# Shaping a nanobody against a phosphodiesterase delta domain

A phenylalanine sits on a strand of our target, a bilaterian GMP phosphodiesterase delta subunit domain-containing protein, among greasy and charged neighbours. Every structure and binding outcome here is computed, and nothing is measured.

Target: MFARGSKMLGFQALGSIDTMETSNRCVRYNFSPNFLHLKTVGATVEFSVGSNPINEFRMIERHYFKNRLLKSFDFNFGFVIPDSVNTVEHIYELPRLTNKEIMEMVKNPYETRSDSFYFVDGELIMHNKALYAYNG

Starting nanobody: QVQLVESGGGLVRTGGSLRLSCAASGSISSIYFLKWYRQAPGLQREWIATIASFGGTFYASSVEGRFTGSRENEETVYLYLNNLEPEDTAVYYCEVYDVETEENYWGQGTQVTVSS

Numbering is sequential along each chain, making that target residue Phe117. Mutations are always in the nanobody and are judged against the reference, the best design so far.

Trial 1. Problem: What does valine do in place of Phe33, which rests on target Phe117 and Phe119? Solution: The design ranks about level, and Phe33 stays. Valine only grazes target Phe119 and Leu124, and several contacts elsewhere lapse, but nanobody Phe58 now reaches Phe119, perhaps compensating.

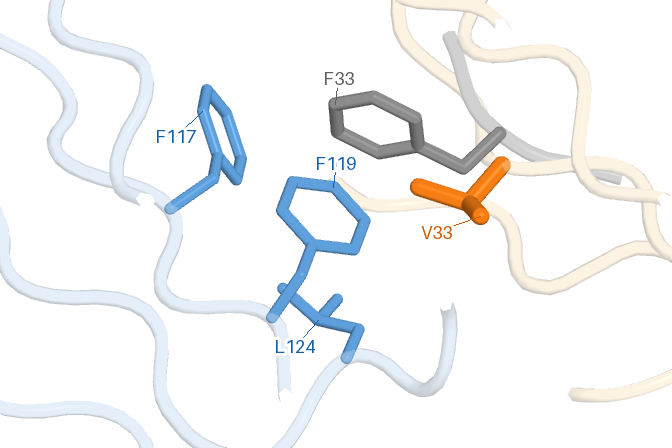
Valine in place of Phe33 near Phe117, Phe119 and Leu124, with the old side chain gray, the new orange and target residues blue. In every panel, a dashed line is a polar contact in that particular model; the description keeps to bonds found in a majority of the models.

Trial 2. Problem: What about asparagine in place of Phe33, arginine for Gly55, glutamate for Phe58 and phenylalanine for Tyr97? The originals touch, respectively, the target's Phe117 and Phe119; Arg58; Arg58 and Gly122; and Thr22, Leu124 and His127. Solution: This ranks far lower, with no reliable placement. Replacing two rings with polar groups may cost packing, though no mutation is isolated.

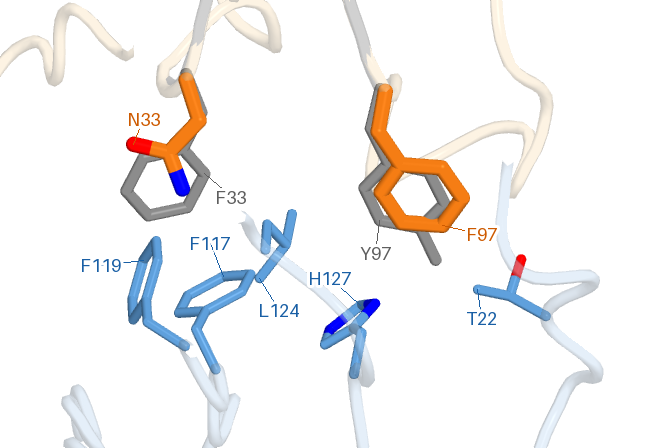
Phe97 and Asn33 overlaid on the earlier pose, near target Phe117, Phe119 and His127.

Trial 3. Problem: How does lysine fare in place of Phe33, with tryptophan for Lys35, glutamate for Thr50 and phenylalanine for Tyr97? Lys35 brushes target Glu123 and Leu124, while Thr50 and Tyr97 hydrogen-bond to target Gly122's backbone and His127, respectively. Solution: Predicted binding is much weaker and the pose uncertain. New charges near a greasy surface are one possible cause.

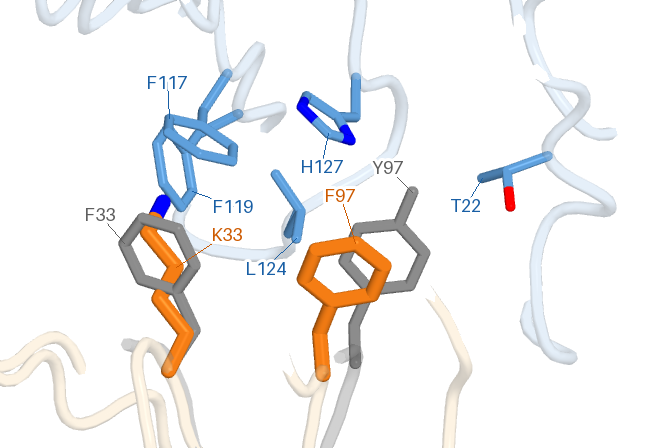
Phe97 and Lys33 overlaid on the earlier pose, near target Phe117, Phe119 and His127.

Trial 4. Problem: What follows from isoleucine in place of Phe58, which lies against target Arg58 and Gly122? Solution: The design ranks far lower and has no dependable pose. A flat ring probably covers this surface better than a branched chain.

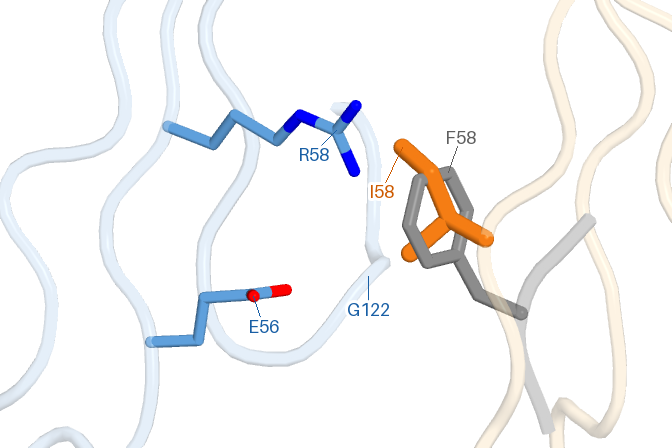
Isoleucine in place of Phe58, near target Arg58 and Gly122.

Trial 5. Problem: Phe54 contacts target Ile60, Arg62 and Phe117, so what does tyrosine do in its place? Solution: The nanobody is predicted to bind far more weakly, without a convincing pose. The added hydroxyl may lack room or a partner.

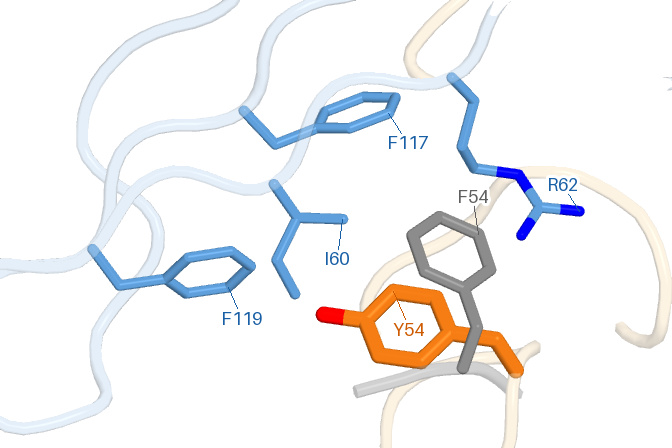
Tyrosine in place of Phe54, overlaid on the earlier pose near target Ile60, Arg62 and Phe117.

Trial 6. Problem: What about valine in place of Gly56, which has no steady target contact? Solution: It ranks far higher and becomes the reference. Valine settles against target Ile60, plausibly burying greasy surface that glycine cannot. Nanobody Phe58 gains target Phe119 and nanobody Glu100 makes a backbone hydrogen bond to target Lys129, while the nanobody's Tyr32 and Gly55 lose contacts.

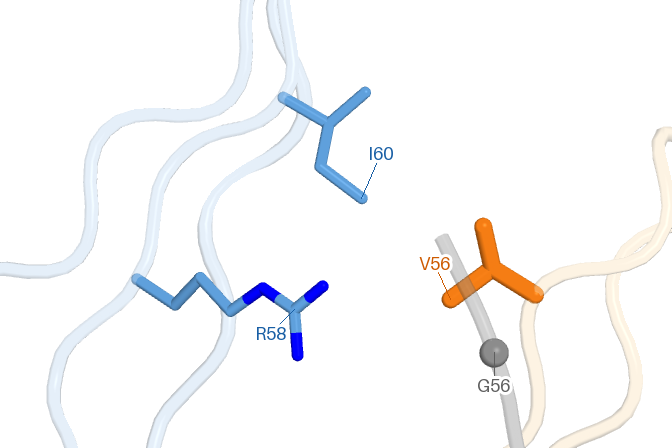
Valine in place of Gly56, near target Arg58 and Ile60.

Trial 7. Problem: What comes of glutamine in place of Ile31, isoleucine for Val56, isoleucine for Val99 and leucine for Glu102? The originals respectively graze target Tyr64, touch Ile60, contact Phe117, His127 and Lys129, and salt-bridge to Lys129. Solution: Predicted to bind more tightly, this becomes the reference, carrying all four mutations. Gln31 hydrogen-bonds to target Tyr64 and Ile99 adds target Asp115, whereas Ile56 and Leu102 touch only lightly. The gains may outweigh the lost salt bridge and Glu100's lost backbone bond, but credit cannot be divided.

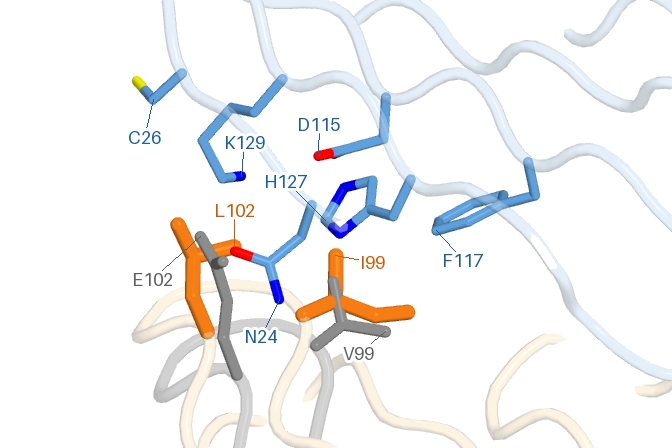
Ile99 and Leu102 near target Asp115, Phe117, His127 and Lys129.

Trial 8. Problem: How does glutamate behave in place of Phe54, now resting on target Arg62 and Phe117? Solution: It ranks far lower, with no trustworthy pose. A possible charge pair with the arginine apparently cannot replace the ring's packing.

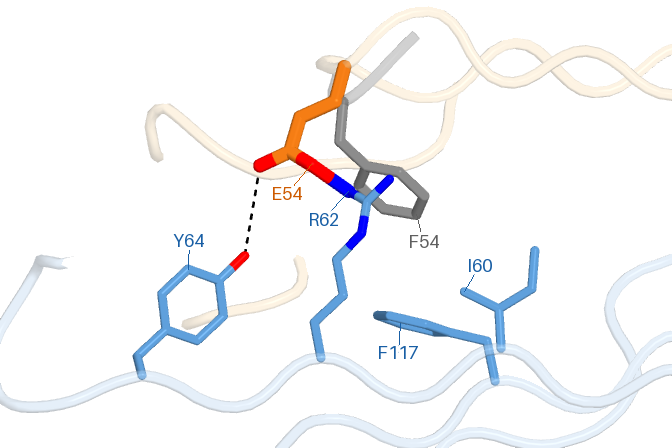
Glutamate in place of Phe54, near target Arg62 and Phe117.

Trial 9. Problem: What about methionine in place of Gln31, threonine for Phe54, valine for Ile56 and valine for Tyr97? The originals respectively bond to target Tyr64, cover Arg62 and Phe117, skim Arg58 and Ile60, and contact Asn24, Leu124 and His127. Solution: Much weaker binding is predicted, and placement is unresolved. Losing two rings together is a plausible explanation.

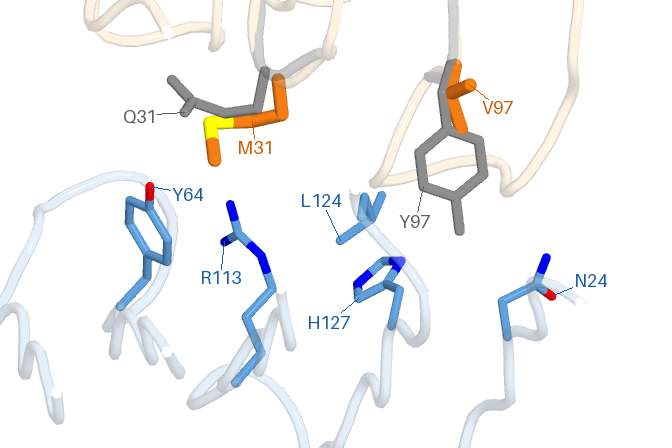
Val97 and Met31 overlaid on the earlier pose, near target Tyr64, Leu124 and His127.

Trial 10. Problem: What does leucine do in place of Tyr97, which touches target Asn24 and Leu124 and hydrogen-bonds to His127? Solution: The variant ranks far lower and finds no firm pose. Leucine lacks both ring and hydroxyl, and either could matter.

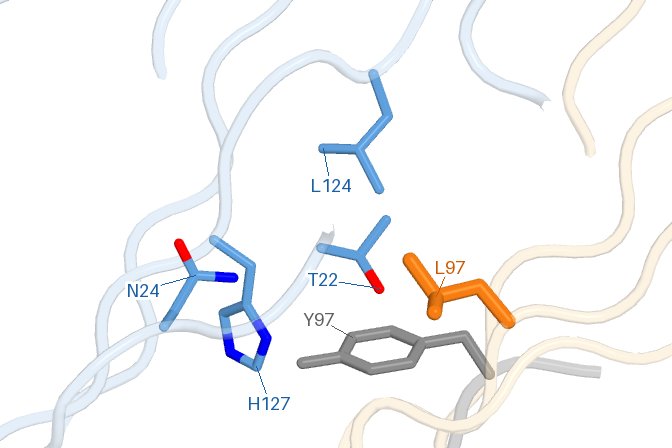
Leucine in place of Tyr97, near target Asn24, Leu124 and His127.

Trial 11. Problem: What follows from methionine in place of Phe33, leucine for Phe54, threonine for Ile56 and methionine for Leu102? Both rings meet target Phe117; the other two residues barely reach the target. Solution: This ranks far lower and docks differently. Met33 lies along target Leu124 through His127, Leu54 and Thr56 bond to target Glu123, and Met102 meets target Tyr64. The rings may have helped fix the original orientation.

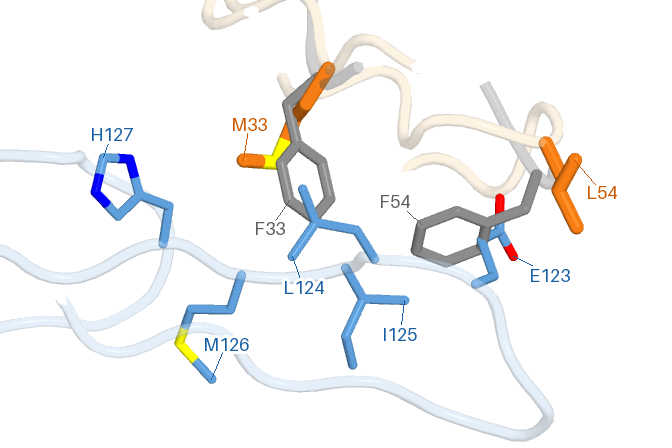
Met33 and Leu54 near target Glu123 through His127, with the old binder overlaid on the new pose.

Trial 12. Problem: How does arginine fare in place of Lys35, with tyrosine for both Phe54 and Phe58, and phenylalanine for Tyr97? The originals touch target Leu124, Phe117, Phe119 and His127, respectively, among others. Solution: Conservative as they look, these mutations give far weaker predicted binding and no credible pose. Tyr54, unfavorable alone in trial 5, may contribute.

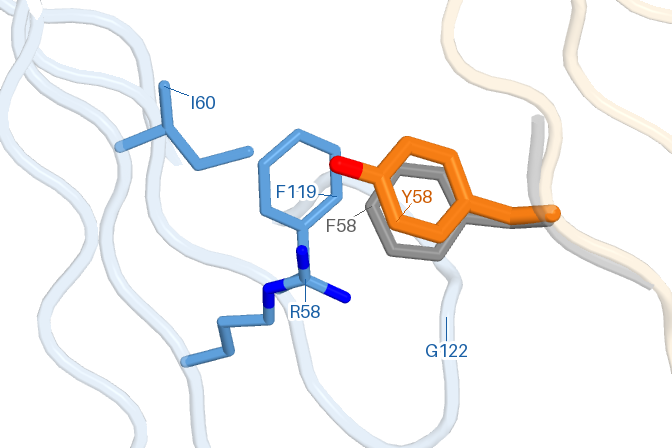
Tyrosine in place of Phe58, overlaid on the earlier pose near target Arg58, Phe119 and Gly122.

Trial 13. Problem: What about histidine in place of Leu102, which skims target Asn24, Cys26, His127 and Lys129? Solution: It ranks far lower. Histidine packs against and hydrogen-bonds to target Asn24, but the pose shifts: Gln31 loses target Tyr64, and Ile99 loses target Asp115 and His127. The new bond seems to cost more than it brings.

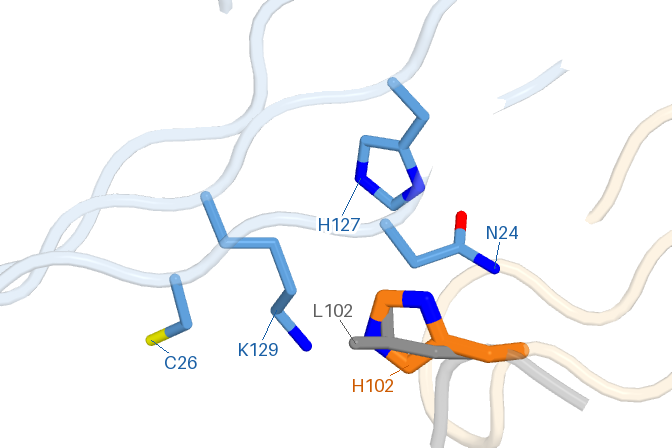
Histidine in place of Leu102, near target Asn24, His127 and Lys129.

Trial 14. Problem: What does tyrosine alone do in place of Phe58, which covers target Arg58, Phe119 and Gly122? Solution: The design is predicted to bind much more weakly. Tyrosine keeps the latter two contacts and hydrogen-bonds to Arg58, while nanobody Ile56 gains packing with target Ile60. These contacts do not explain the drop.

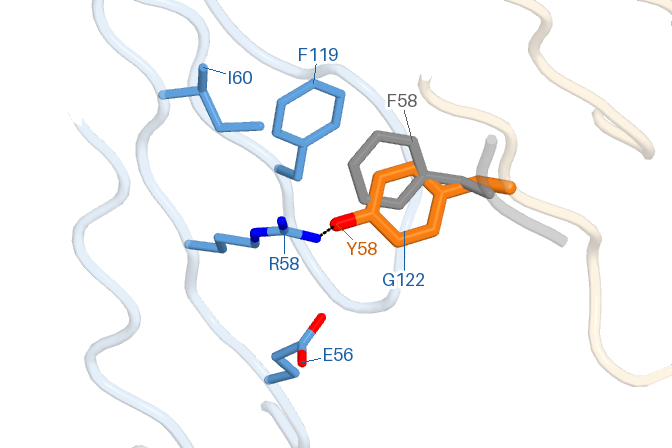
Tyrosine in place of Phe58, near target Arg58, Phe119 and Gly122.

Trial 15. Problem: What comes of leucine in place of both Lys35 and Phe58, glutamine for Tyr97 and tyrosine for Ile99? The originals' partners include target Leu124, Phe119, His127 and Phe117, respectively. Solution: The combination ranks far lower, its placement uncertain. Lost rings or crowding at position 99 could be responsible.

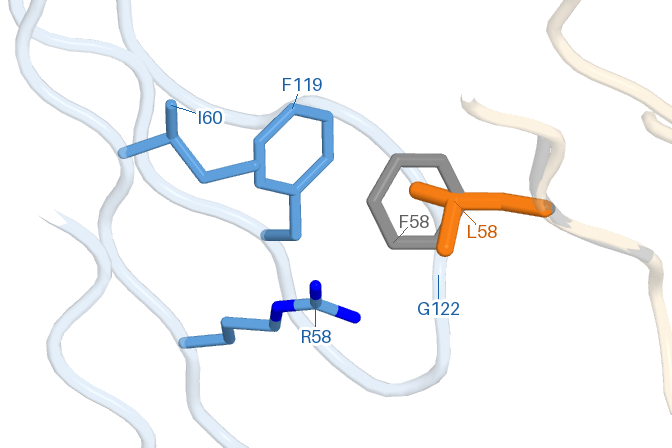
Leucine in place of Phe58, overlaid on the earlier pose near target Arg58, Phe119 and Gly122.

Trial 16. Problem: What about aspartate in place of Gln31, isoleucine for Phe58, valine for Ile99 and tyrosine for Leu102? The originals respectively bond to target Tyr64, cover Arg58, Phe119 and Gly122, contact Asp115, Phe117, His127 and Lys129, and brush the Asn24 area. Solution: This ranks lower. Tyr102 packs against target Asn24, His127 and Lys129, and Ile58 retains Phe119 and Gly122, so isoleucine permits a pose in this setting. The lost Tyr64 bond, Arg58 and Asp115 packing, and salt bridge from nanobody Glu100 to target Arg113 probably outweigh the gain.

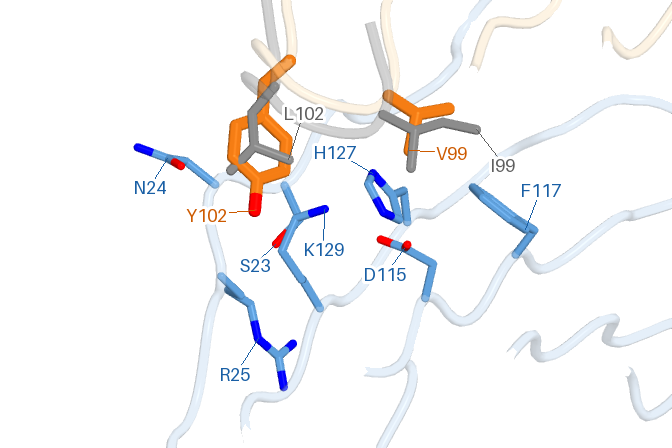
Val99 and Tyr102 near target Asn24, Phe117, His127 and Lys129.

The best design comes from trial 7. It carries Gln31, Ile56, Ile99 and Leu102, ranks far higher than the start and has a confidently predicted interface.

Final nanobody: QVQLVESGGGLVRTGGSLRLSCAASGSISSQYFLKWYRQAPGLQREWIATIASFGITFYASSVEGRFTGSRENEETVYLYLNNLEPEDTAVYYCEVYDIETLENYWGQGTQVTVSS

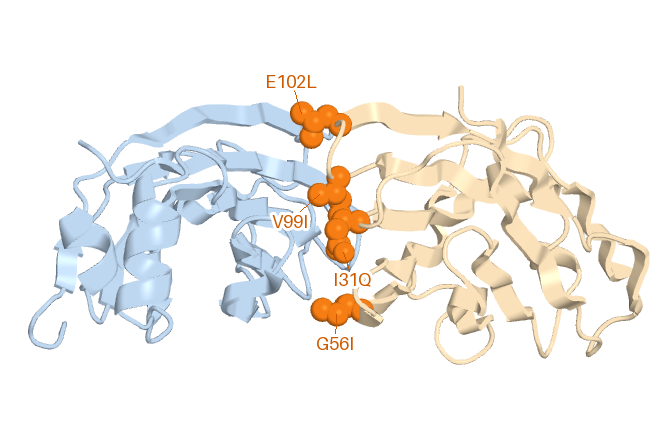
The final complex, with the target pale blue, the nanobody pale orange and side chains differing from the start as orange spheres.

The predictions favor phenylalanine at nanobody positions 54 and 58, over the target's Arg62/Phe117 and Arg58/Phe119 surfaces, and tyrosine at 97, against target Leu124 and His127. Position 33 also packs on the target's phenylalanines but tolerates valine. At 56, a branched hydrophobic side chain near target Ile60 is preferred to glycine. Gln31, Ile99 and Leu102 are supported only as a group with Ile56. The predictions argue against hydroxyls on the rings at 54 and 58, glutamate at 54, aliphatic replacements at 58 or 97, and histidine at 102.